Scientist: How does a small protein grip a surface that mixes strand backbone, greasy side chains and charges of both signs? That is the problem posed by this ribosomal subunit interface protein from Spirochaetales.

The target sequence, possibly a single domain, is MNVTIKSVHFDASESTREFLEERLQKIDFATDKIVDLDFTLTREKDHQFEIEAKLHFRWGLRAVVKTKSYDLNQGIHELVDKVDMKVRKEVEKVQEHKA

The starting minibinder is GKSVIVELEDENGEKYEAEYHFEDDLTREDLINELIGASEWYIEEMRKSKDPKFIERLLDRMYAMKEVYLEQIEAA

Folding the sequences together gives this model.
């Protein structure tokens, strides 16, 4: 799994990048099923952040998940939870249900 | 970029949506390589199974993915 983190209209600190990477441990179970996971952290007008993740699965599925928050770290936390839920849901759809 | 939404059925016959989001900078070559790689993934997963219902479900999903990718390749 290749992970990228891009910031727009601000410079994300090293501690911010480390926080995101630490939270991503939640999806370690699926790293062999994800080709790319690309985060974009955008500072918008009025001090709100948009956090976006683009998922590319090995079976060609490509999804976008995003959230907005006035607190960057809270936004990252919420976004990673959405990514975790999306990944679990999509992996389930391509798994065999064994008896 | 833009998203293409495909409706599929799960093992219980319940409908769900599969999203395919394509970045504007994907080349025709990129799309062809992704289609081939995804197809190989599906074939290998089907090869591991002895359950014809699961194989059919993966075939249906692979066919839908193929149609989405071929449409993007033609437009590229």
């Amino acid at each position: 799994m290749n992970v990228t983190i891009k910031s727009v209209h601000f410079d994300a600190s090293e501690s911010t990048r480390e926080f995101l990477e630490e939270r991503l441990q939640k999806i370690d179970f699926a790293t062999d099923k994800i080709v790319d996971l690309d985060f974009t952290l955008t500072r918008e007008k009025d001090h709100q952040f948009e956090i976006e993740a683009k998922l590319h699965f090995r079976w060609g599925l490509r999804a976008v998940v995003k959230t907005k928050s006035y607190d960057l770290n809270q936004g990252i936390h919420e976004l990673v939870d959405k990514v975790d839920m999306k990944v679990r849901k999509e992996v389930e759809k391509v798994q065999e249900h064994k008896a | 970029g833009k998203s293409v939404i495909v409706e599929l059925e799960d093992e219980n016959g319940e409908k769900y949506e599969a999203e395919y989001h394509f970045e504007d900078d994907l080349t025709r070559e990129d799309l062809i390589n992704e289609l081939i790689g995804a197809s190989e993934w599906y074939i290998e997963e089907m090869r591991k199974s002895k359950d014809p219902k699961f194989i059919e479900r993966l075939l249906d999903r692979m066919y839908a993915m193929k149609e989405v990718y071929l449409e993007q390749i033609e437009a590229a």

Colleague: Polar groups that give up water need new partners, and nonpolar ones need a close fit. All the structures and binding outcomes here are computed, and none has been measured. Each design edits the parent, the best binder so far.

Scientist: What does p.Leu26Pro + p.Phe54Ala do?

Colleague: It is expected to hurt badly. In the parent, loop residue Leu26 grazes target Arg62, while Phe54, in the second helix, rests against target Val94, Gln95 and Glu96. The variant has no reliable docked arrangement. Alanine removes a broad ring and proline constrains the backbone, so either could be responsible.

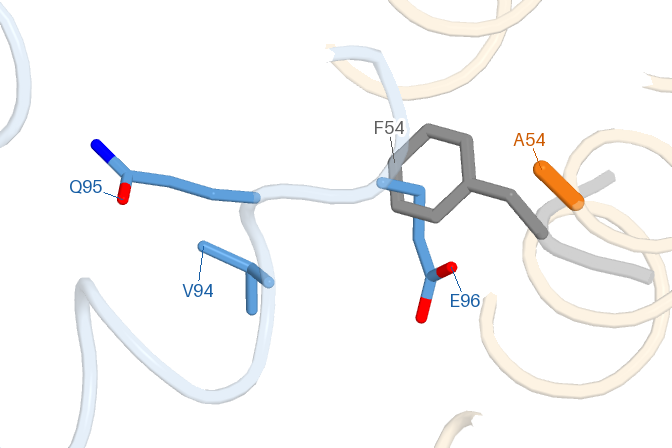
The p.Phe54Ala edit beside target Val94, Gln95 and Glu96, with the old side chain gray, the new one orange and the target blue. Dashes in these pictures mark polar contacts in a single prediction; only those that persist from model to model count as bonds in the text.

Scientist: And p.Tyr42His + p.Tyr69Lys?

Colleague: Predicted affinity is far lower. Tyr42, in the first helix, lies against target Trp59. Tyr69, in the second, covers target Gly60 and hydrogen-bonds to its backbone. With both replaced, the binder cannot be placed with confidence, and this pair alone cannot apportion the blame.

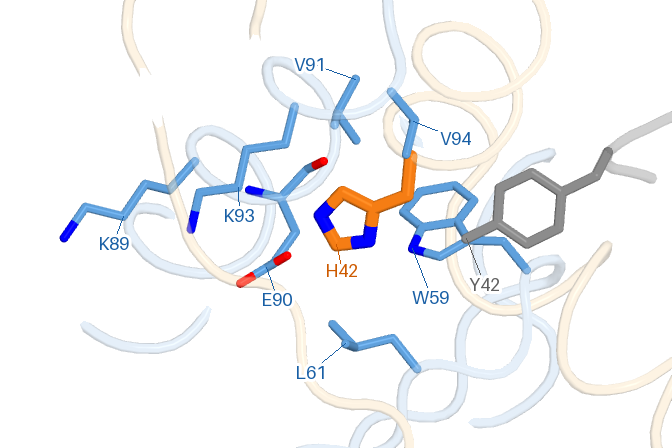
The p.Tyr42His edit, overlaid on the parent's pose, near target Trp59, Leu61 and Val94.

Scientist: What about p.Tyr42His + p.Ser49Thr?

Colleague: The calculation disfavors it. His42 still meets target Trp59, and loop residue Thr49 keeps serine's hydrogen bond to target Glu96. The losses are elsewhere: binder Glu11 drops its hydrogen bond to target His97, and binder Glu19 leaves target Arg62 and Ala63. The local contacts don't explain why.

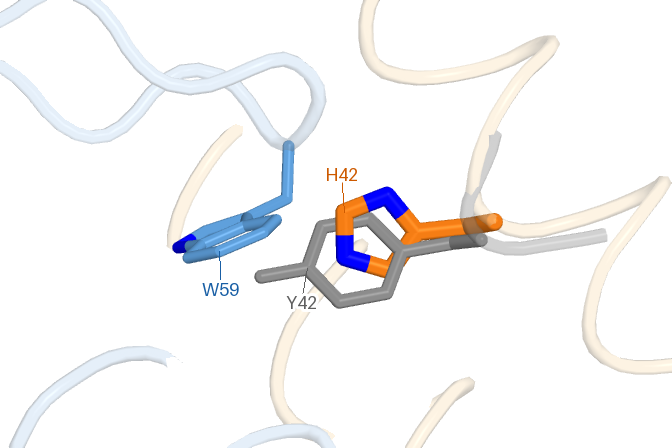
The p.Tyr42His edit beside target Trp59.

Scientist: How does p.His21Tyr + p.Asp30Gln fare?

Colleague: It is predicted to strengthen binding and becomes the parent. On the second strand, His21 pairs backbones with target Arg62 and touches Arg62 and Val64. Tyr21 keeps the pairing, adds backbone hydrogen bonding to Arg62, and lies against target Lys54 and Val64, although binder Glu19 loses its contacts. The larger ring may cover this strand surface better. Helix position 30 has no lasting target contact either way, but could still contribute.

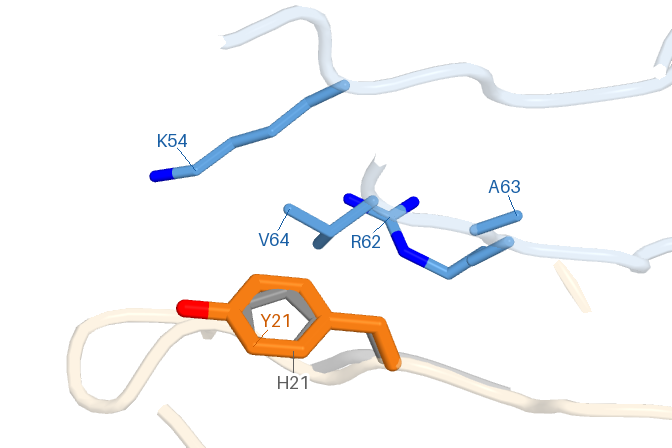
The p.His21Tyr edit among target Lys54, Arg62, Ala63 and Val64.

Scientist: Then p.Asp10Asn + p.Tyr42Val?

Colleague: That is expected to hurt greatly. Strand position 10 stays clear of the target. Val42 still reaches target Trp59, as binder Arg61 now does, but binder Phe22 comes off target Arg62 and binder Leu58 off target Val94. A short, branched side chain may replace a flat ring poorly, though the edits aren't separated.

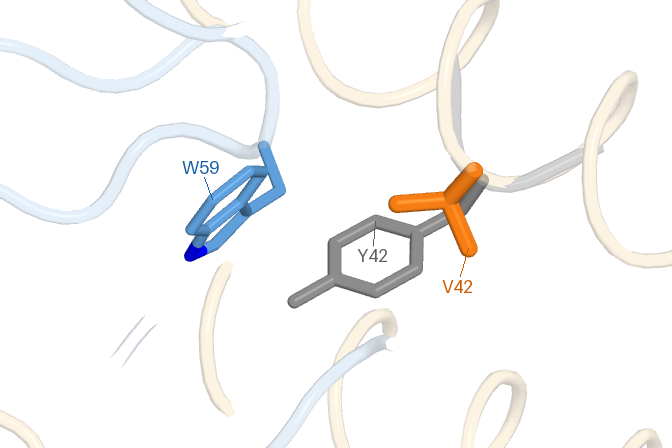
The p.Tyr42Val edit next to target Trp59.

Scientist: What happens with p.Glu11Pro + p.Arg57Val?

Colleague: Predicted affinity is lower. Loop residue Glu11 touches target His97, and Arg57, in the second helix, hydrogen-bonds to the backbone of target Lys93 and Gln95. Neither replacement keeps a stable contact. Valine has neither arginine's reach nor its hydrogen-bond donors, which may be part of the cost.

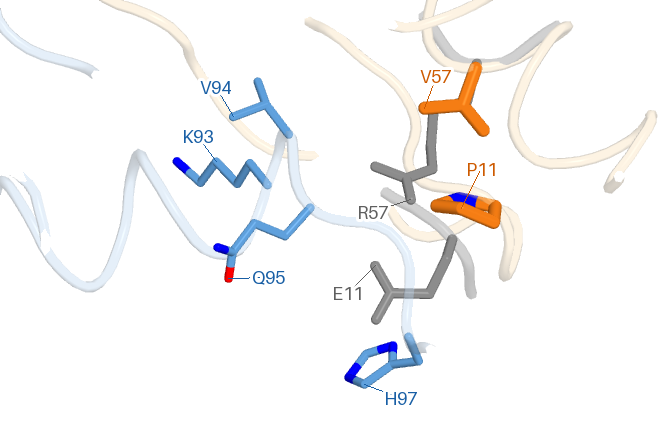
The p.Glu11Pro + p.Arg57Val edits near target Lys93, Gln95 and His97.

Scientist: And p.Glu34Ser + p.Leu58Asp?

Colleague: The calculation strongly disfavors it. From the first helix, Glu34 touches target His56 and forms a salt bridge with target Arg62. From the second, Leu58 meets target Val94. No trustworthy complex emerges after the edits, plausibly because one removes a charge pair and the other puts a charge against a nonpolar surface.

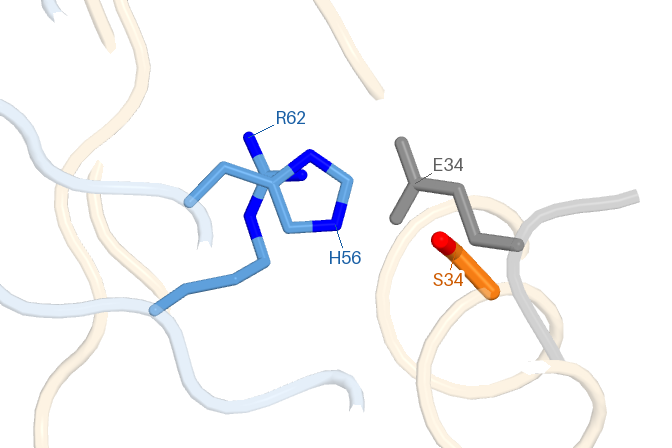
The p.Glu34Ser edit, overlaid on the parent's pose, with target His56 and Arg62.

Scientist: What about p.Arg61Leu + p.Met65Phe, in the second helix?

Colleague: It is predicted to weaken binding sharply, leaving the docking uncertain. Arg61 pairs with target Glu90 and leans on Val94, while Met65 only brushes target Trp59 and Gly60. Leucine cannot form the salt bridge, and a rigid phenyl ring may crowd that turn of the target.

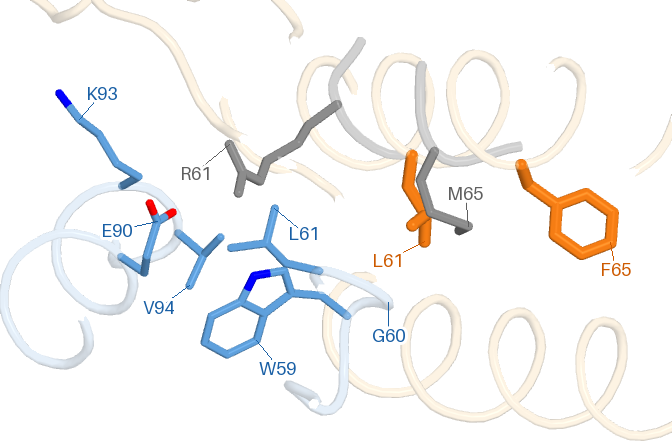
The p.Arg61Leu + p.Met65Phe edits, overlaid on the parent's pose, near target Trp59, Gly60, Glu90 and Val94.

Scientist: And p.Tyr69Lys by itself?

Colleague: Predicted affinity falls steeply, with no dependable binding geometry, so this edit is damaging even alone. Glycine leaves its backbone exposed, and tyrosine can both cover target Gly60 and hydrogen-bond to it. Lysine presumably cannot supply that flat cover, and it brings positive charge near target Arg62.

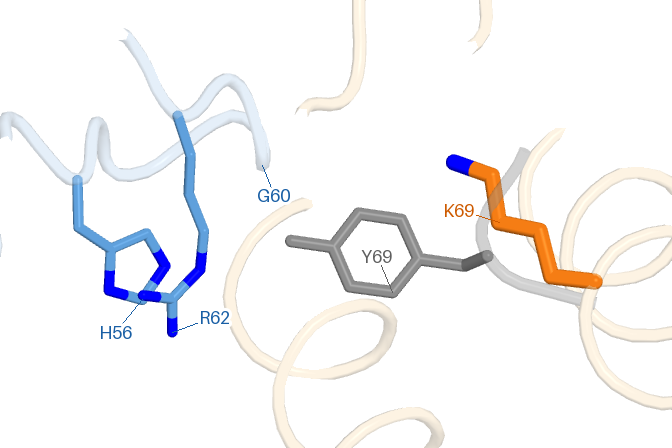
The p.Tyr69Lys edit near target His56, Gly60 and Arg62.

Scientist: How about p.Tyr20Ser + p.Glu34Asp?

Colleague: The pair is heavily disfavored by the calculation. Strand residue Tyr20 lies over target Gly60 and Leu61, whereas Ser20 hydrogen-bonds to target Lys86 in a shifted pose. Asp34 keeps the bridge to target Arg62 but loses His56, and binder Tyr16 moves from target Lys93 to Lys82. The smaller side chains seem unable to hold the original alignment.

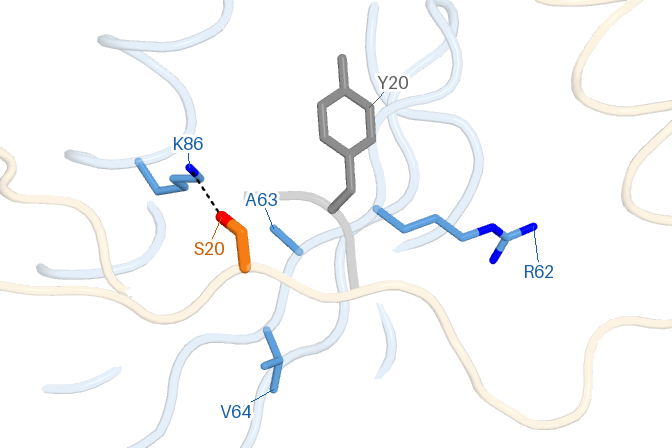
The p.Tyr20Ser edit, with the old binder overlaid on the new pose, near target Arg62, Ala63, Val64 and Lys86.

Scientist: What does p.Leu58Arg do?

Colleague: It is expected to hurt severely. Leucine's contact with target Val94 gives way to no credible docking at all. Both charges tried here accompany large predicted losses, suggesting that this position needs a nonpolar side chain, whether for the interface or the binder's own fold.

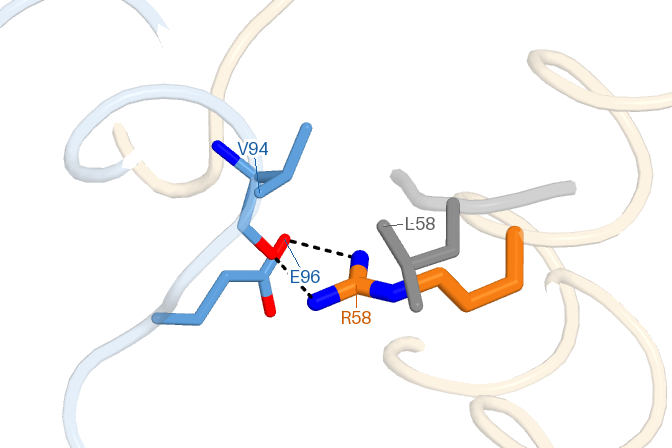
The p.Leu58Arg edit beside target Val94 and Glu96.

Scientist: And p.Ala18Val?

Colleague: Predicted affinity is higher, and this becomes the parent. On the second strand, Ala18 skims target Leu61, and Val18 lightly touches both Leu61 and Lys93. Binder Glu17 gains a backbone hydrogen bond to target Lys93, and binder Leu26 settles against Arg62, though binder Glu11 and Tyr21 give up some contacts. Valine suits strands, so it may work by steadying this edge.

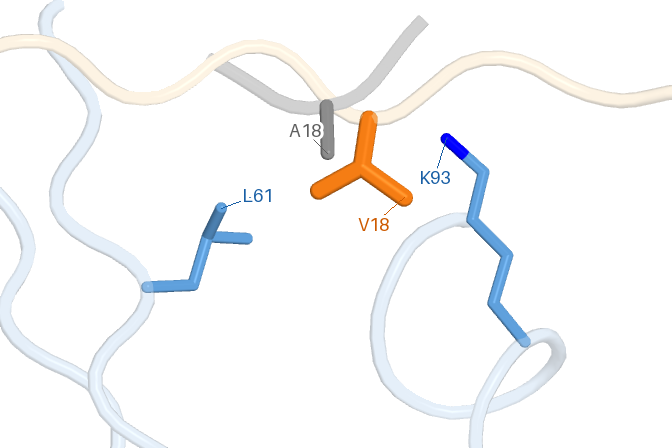
The p.Ala18Val edit near target Leu61 and Lys93.

Scientist: What about p.Phe54His?

Colleague: It is predicted to weaken binding. His54 still touches target Gln95 and Glu96 and hydrogen-bonds to the backbone of Val94 and Glu96, but phenylalanine's packing on Val94 goes. Binder Ser49 also loses its bond to Glu96, which binder Asp51, of like charge, now touches. The new hydrogen bonds apparently don't repay those changes.

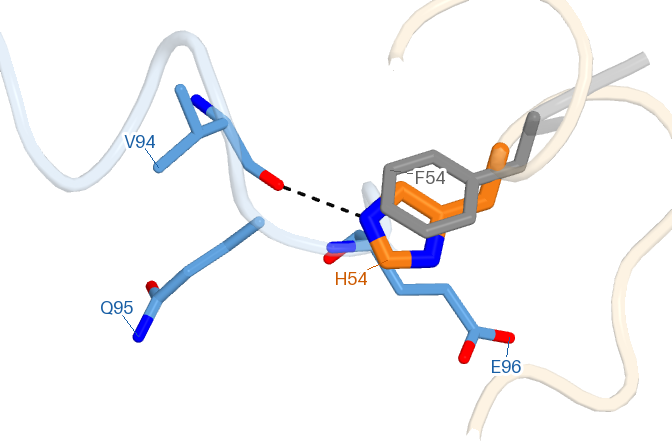
The p.Phe54His edit with target Val94, Gln95 and Glu96.

Scientist: And p.Phe54Met + p.Glu67Ala?

Colleague: This design is disfavored by the calculation. Met54 keeps only target Glu96 among phenylalanine's partners, and binder Arg57 loses its bonds to the backbone of target Lys93 and Gln95. Helix position 67 has no persistent target contact before or after. A flexible chain may support this region less well than a phenyl ring.

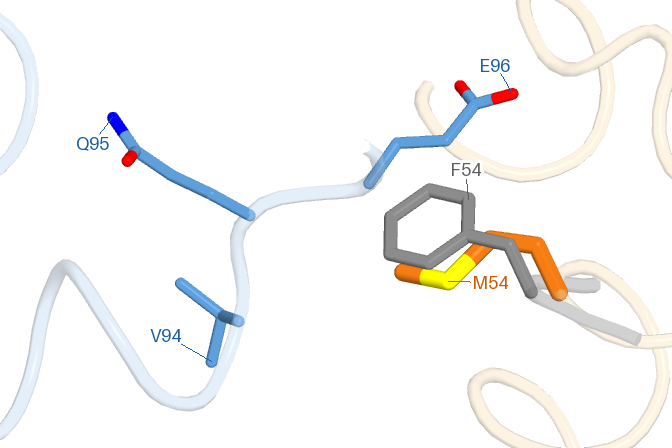
The p.Phe54Met edit with target Val94, Gln95 and Glu96.

Scientist: How does p.Tyr21Phe + p.Leu26Val compare?

Colleague: Predicted affinity drops. Phe21 preserves the backbone pairing and the contact with target Val64, trading Ala63 for Arg62. The shorter Val26 no longer reaches Arg62, and binder Phe22 leaves it too, although binder Arg61 regains its bridge to target Glu90. Thinner packing around Arg62 could matter, as could the missing hydroxyl.

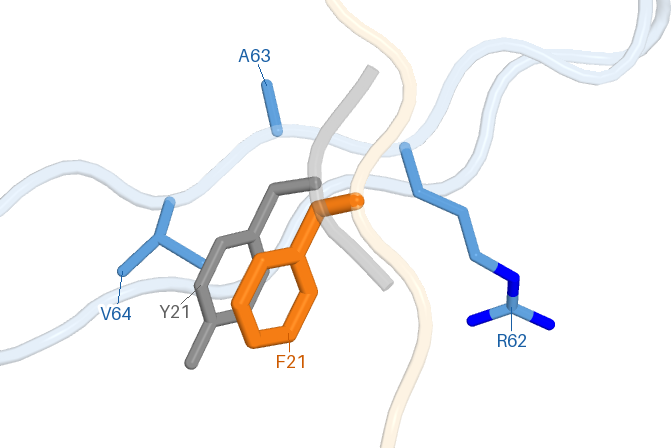
The p.Tyr21Phe edit beside target Arg62, Ala63 and Val64.

Scientist: Then p.Glu34Thr + p.Ala38Met?

Colleague: It is expected to hurt. Thr34 still touches target His56, but the salt bridge to Arg62 becomes a hydrogen bond. One helical turn along, Met38 extends alanine's contact with target Trp59 to Gly60. Binder Tyr42 and Tyr69 also gain hydrogen bonds, yet these additions may not offset the lost charge pair or the extra bulk.

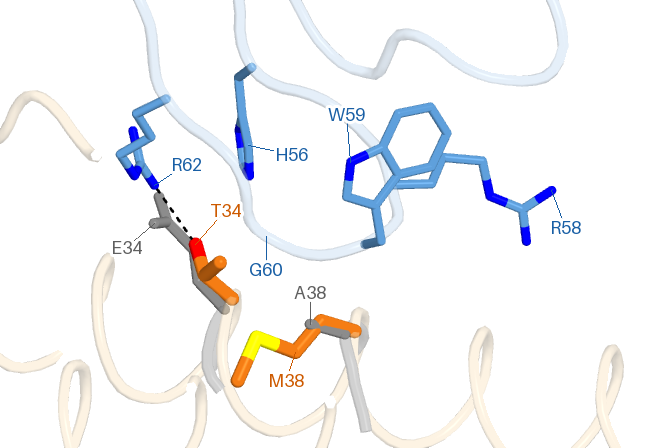
The p.Glu34Thr + p.Ala38Met edits near target His56, Trp59, Gly60 and Arg62.

Scientist: What about p.Glu23Asp + p.Tyr42His?

Colleague: The calculation favors it, making it the parent. Loop residue Asp23 keeps glutamate's salt bridge to target Lys54, and His42 stays against target Trp59. Binder Glu11, Val18 and Arg61 gain contacts with target His97, Leu61 and Glu90, respectively, while binder Glu17, Tyr21 and Phe54 lose some. A shorter acid might hold the lysine with less flexibility, but neither edit is isolated. His42 also appears in disfavored designs, so its context seems to matter.

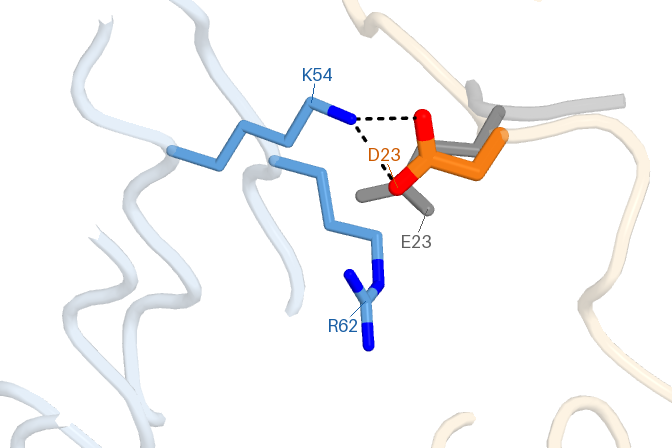
The p.Glu23Asp edit near target Lys54 and Arg62.

Scientist: And p.Glu34Leu + p.Ser49Gln?

Colleague: Predicted affinity is much lower, and no convincing pose remains. Leucine cannot reproduce Glu34's salt bridge to target Arg62, and glutamine may be too long for Ser49's hydrogen bond to target Glu96. Every replacement of Glu34 accompanies a predicted loss, though always alongside another edit.

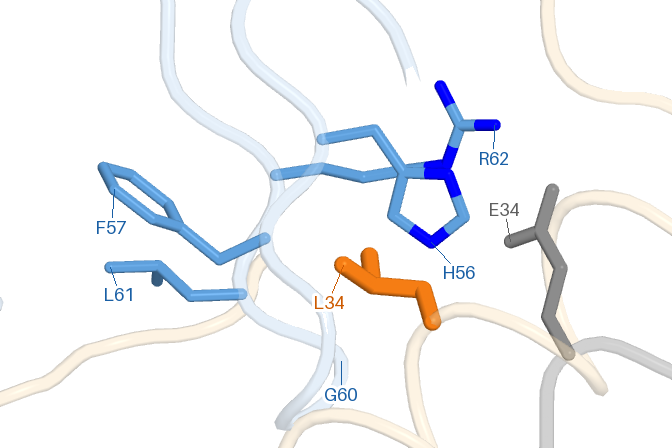
The p.Glu34Leu edit, overlaid on the parent's pose, near target His56, Gly60 and Arg62.

Scientist: Which design is best overall?

Colleague: The one carrying p.Ala18Val + p.His21Tyr + p.Glu23Asp + p.Asp30Gln + p.Tyr42His. It is strongly favored over the start, with a confidently predicted interface.

Its sequence is GKSVIVELEDENGEKYEVEYYFDDDLTREQLINELIGASEWHIEEMRKSKDPKFIERLLDRMYAMKEVYLEQIEAA

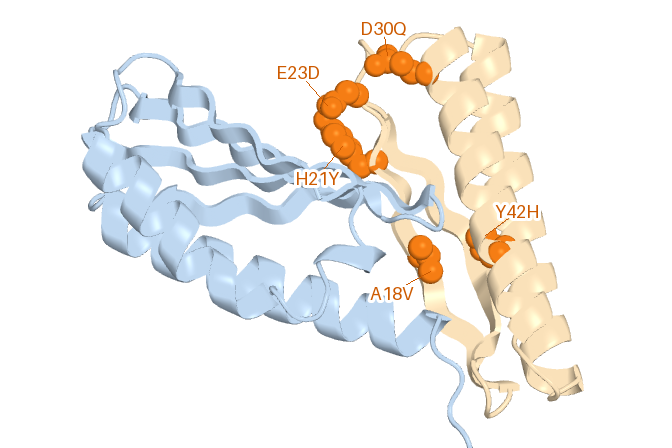
The final complex, with the target pale blue, the binder pale orange and the side chains that differ from the start as orange spheres.

Scientist: So what does this target want from a binder?

Colleague: The predictions favor a strand that pairs with target Arg62, with valine at binder position 18 and tyrosines at 20 and 21. Around target Trp59 and Gly60, they favor the binder's small Ala38, the rings of Trp41 and His42, and Tyr69 with its hydrogen bond. Near target Val94 and the loop beyond, they favor nonpolar Phe54 and Leu58 on the binder, although Leu58's direct contact comes and goes. Binder charges should complement the target's: Asp23 for Lys54, Glu34 for Arg62 and Arg61 for Glu90.

The clearest things to avoid are arginine at binder position 58, lysine at 69 and histidine at 54. Paired edits also argue, less directly, against shrinking Tyr20 or Leu26 and against replacing Glu34, Arg57 or Arg61. Extra contacts alone don't guarantee higher predicted affinity, and the favored edits are modest ones that preserve the strand pairing and the charge pairs.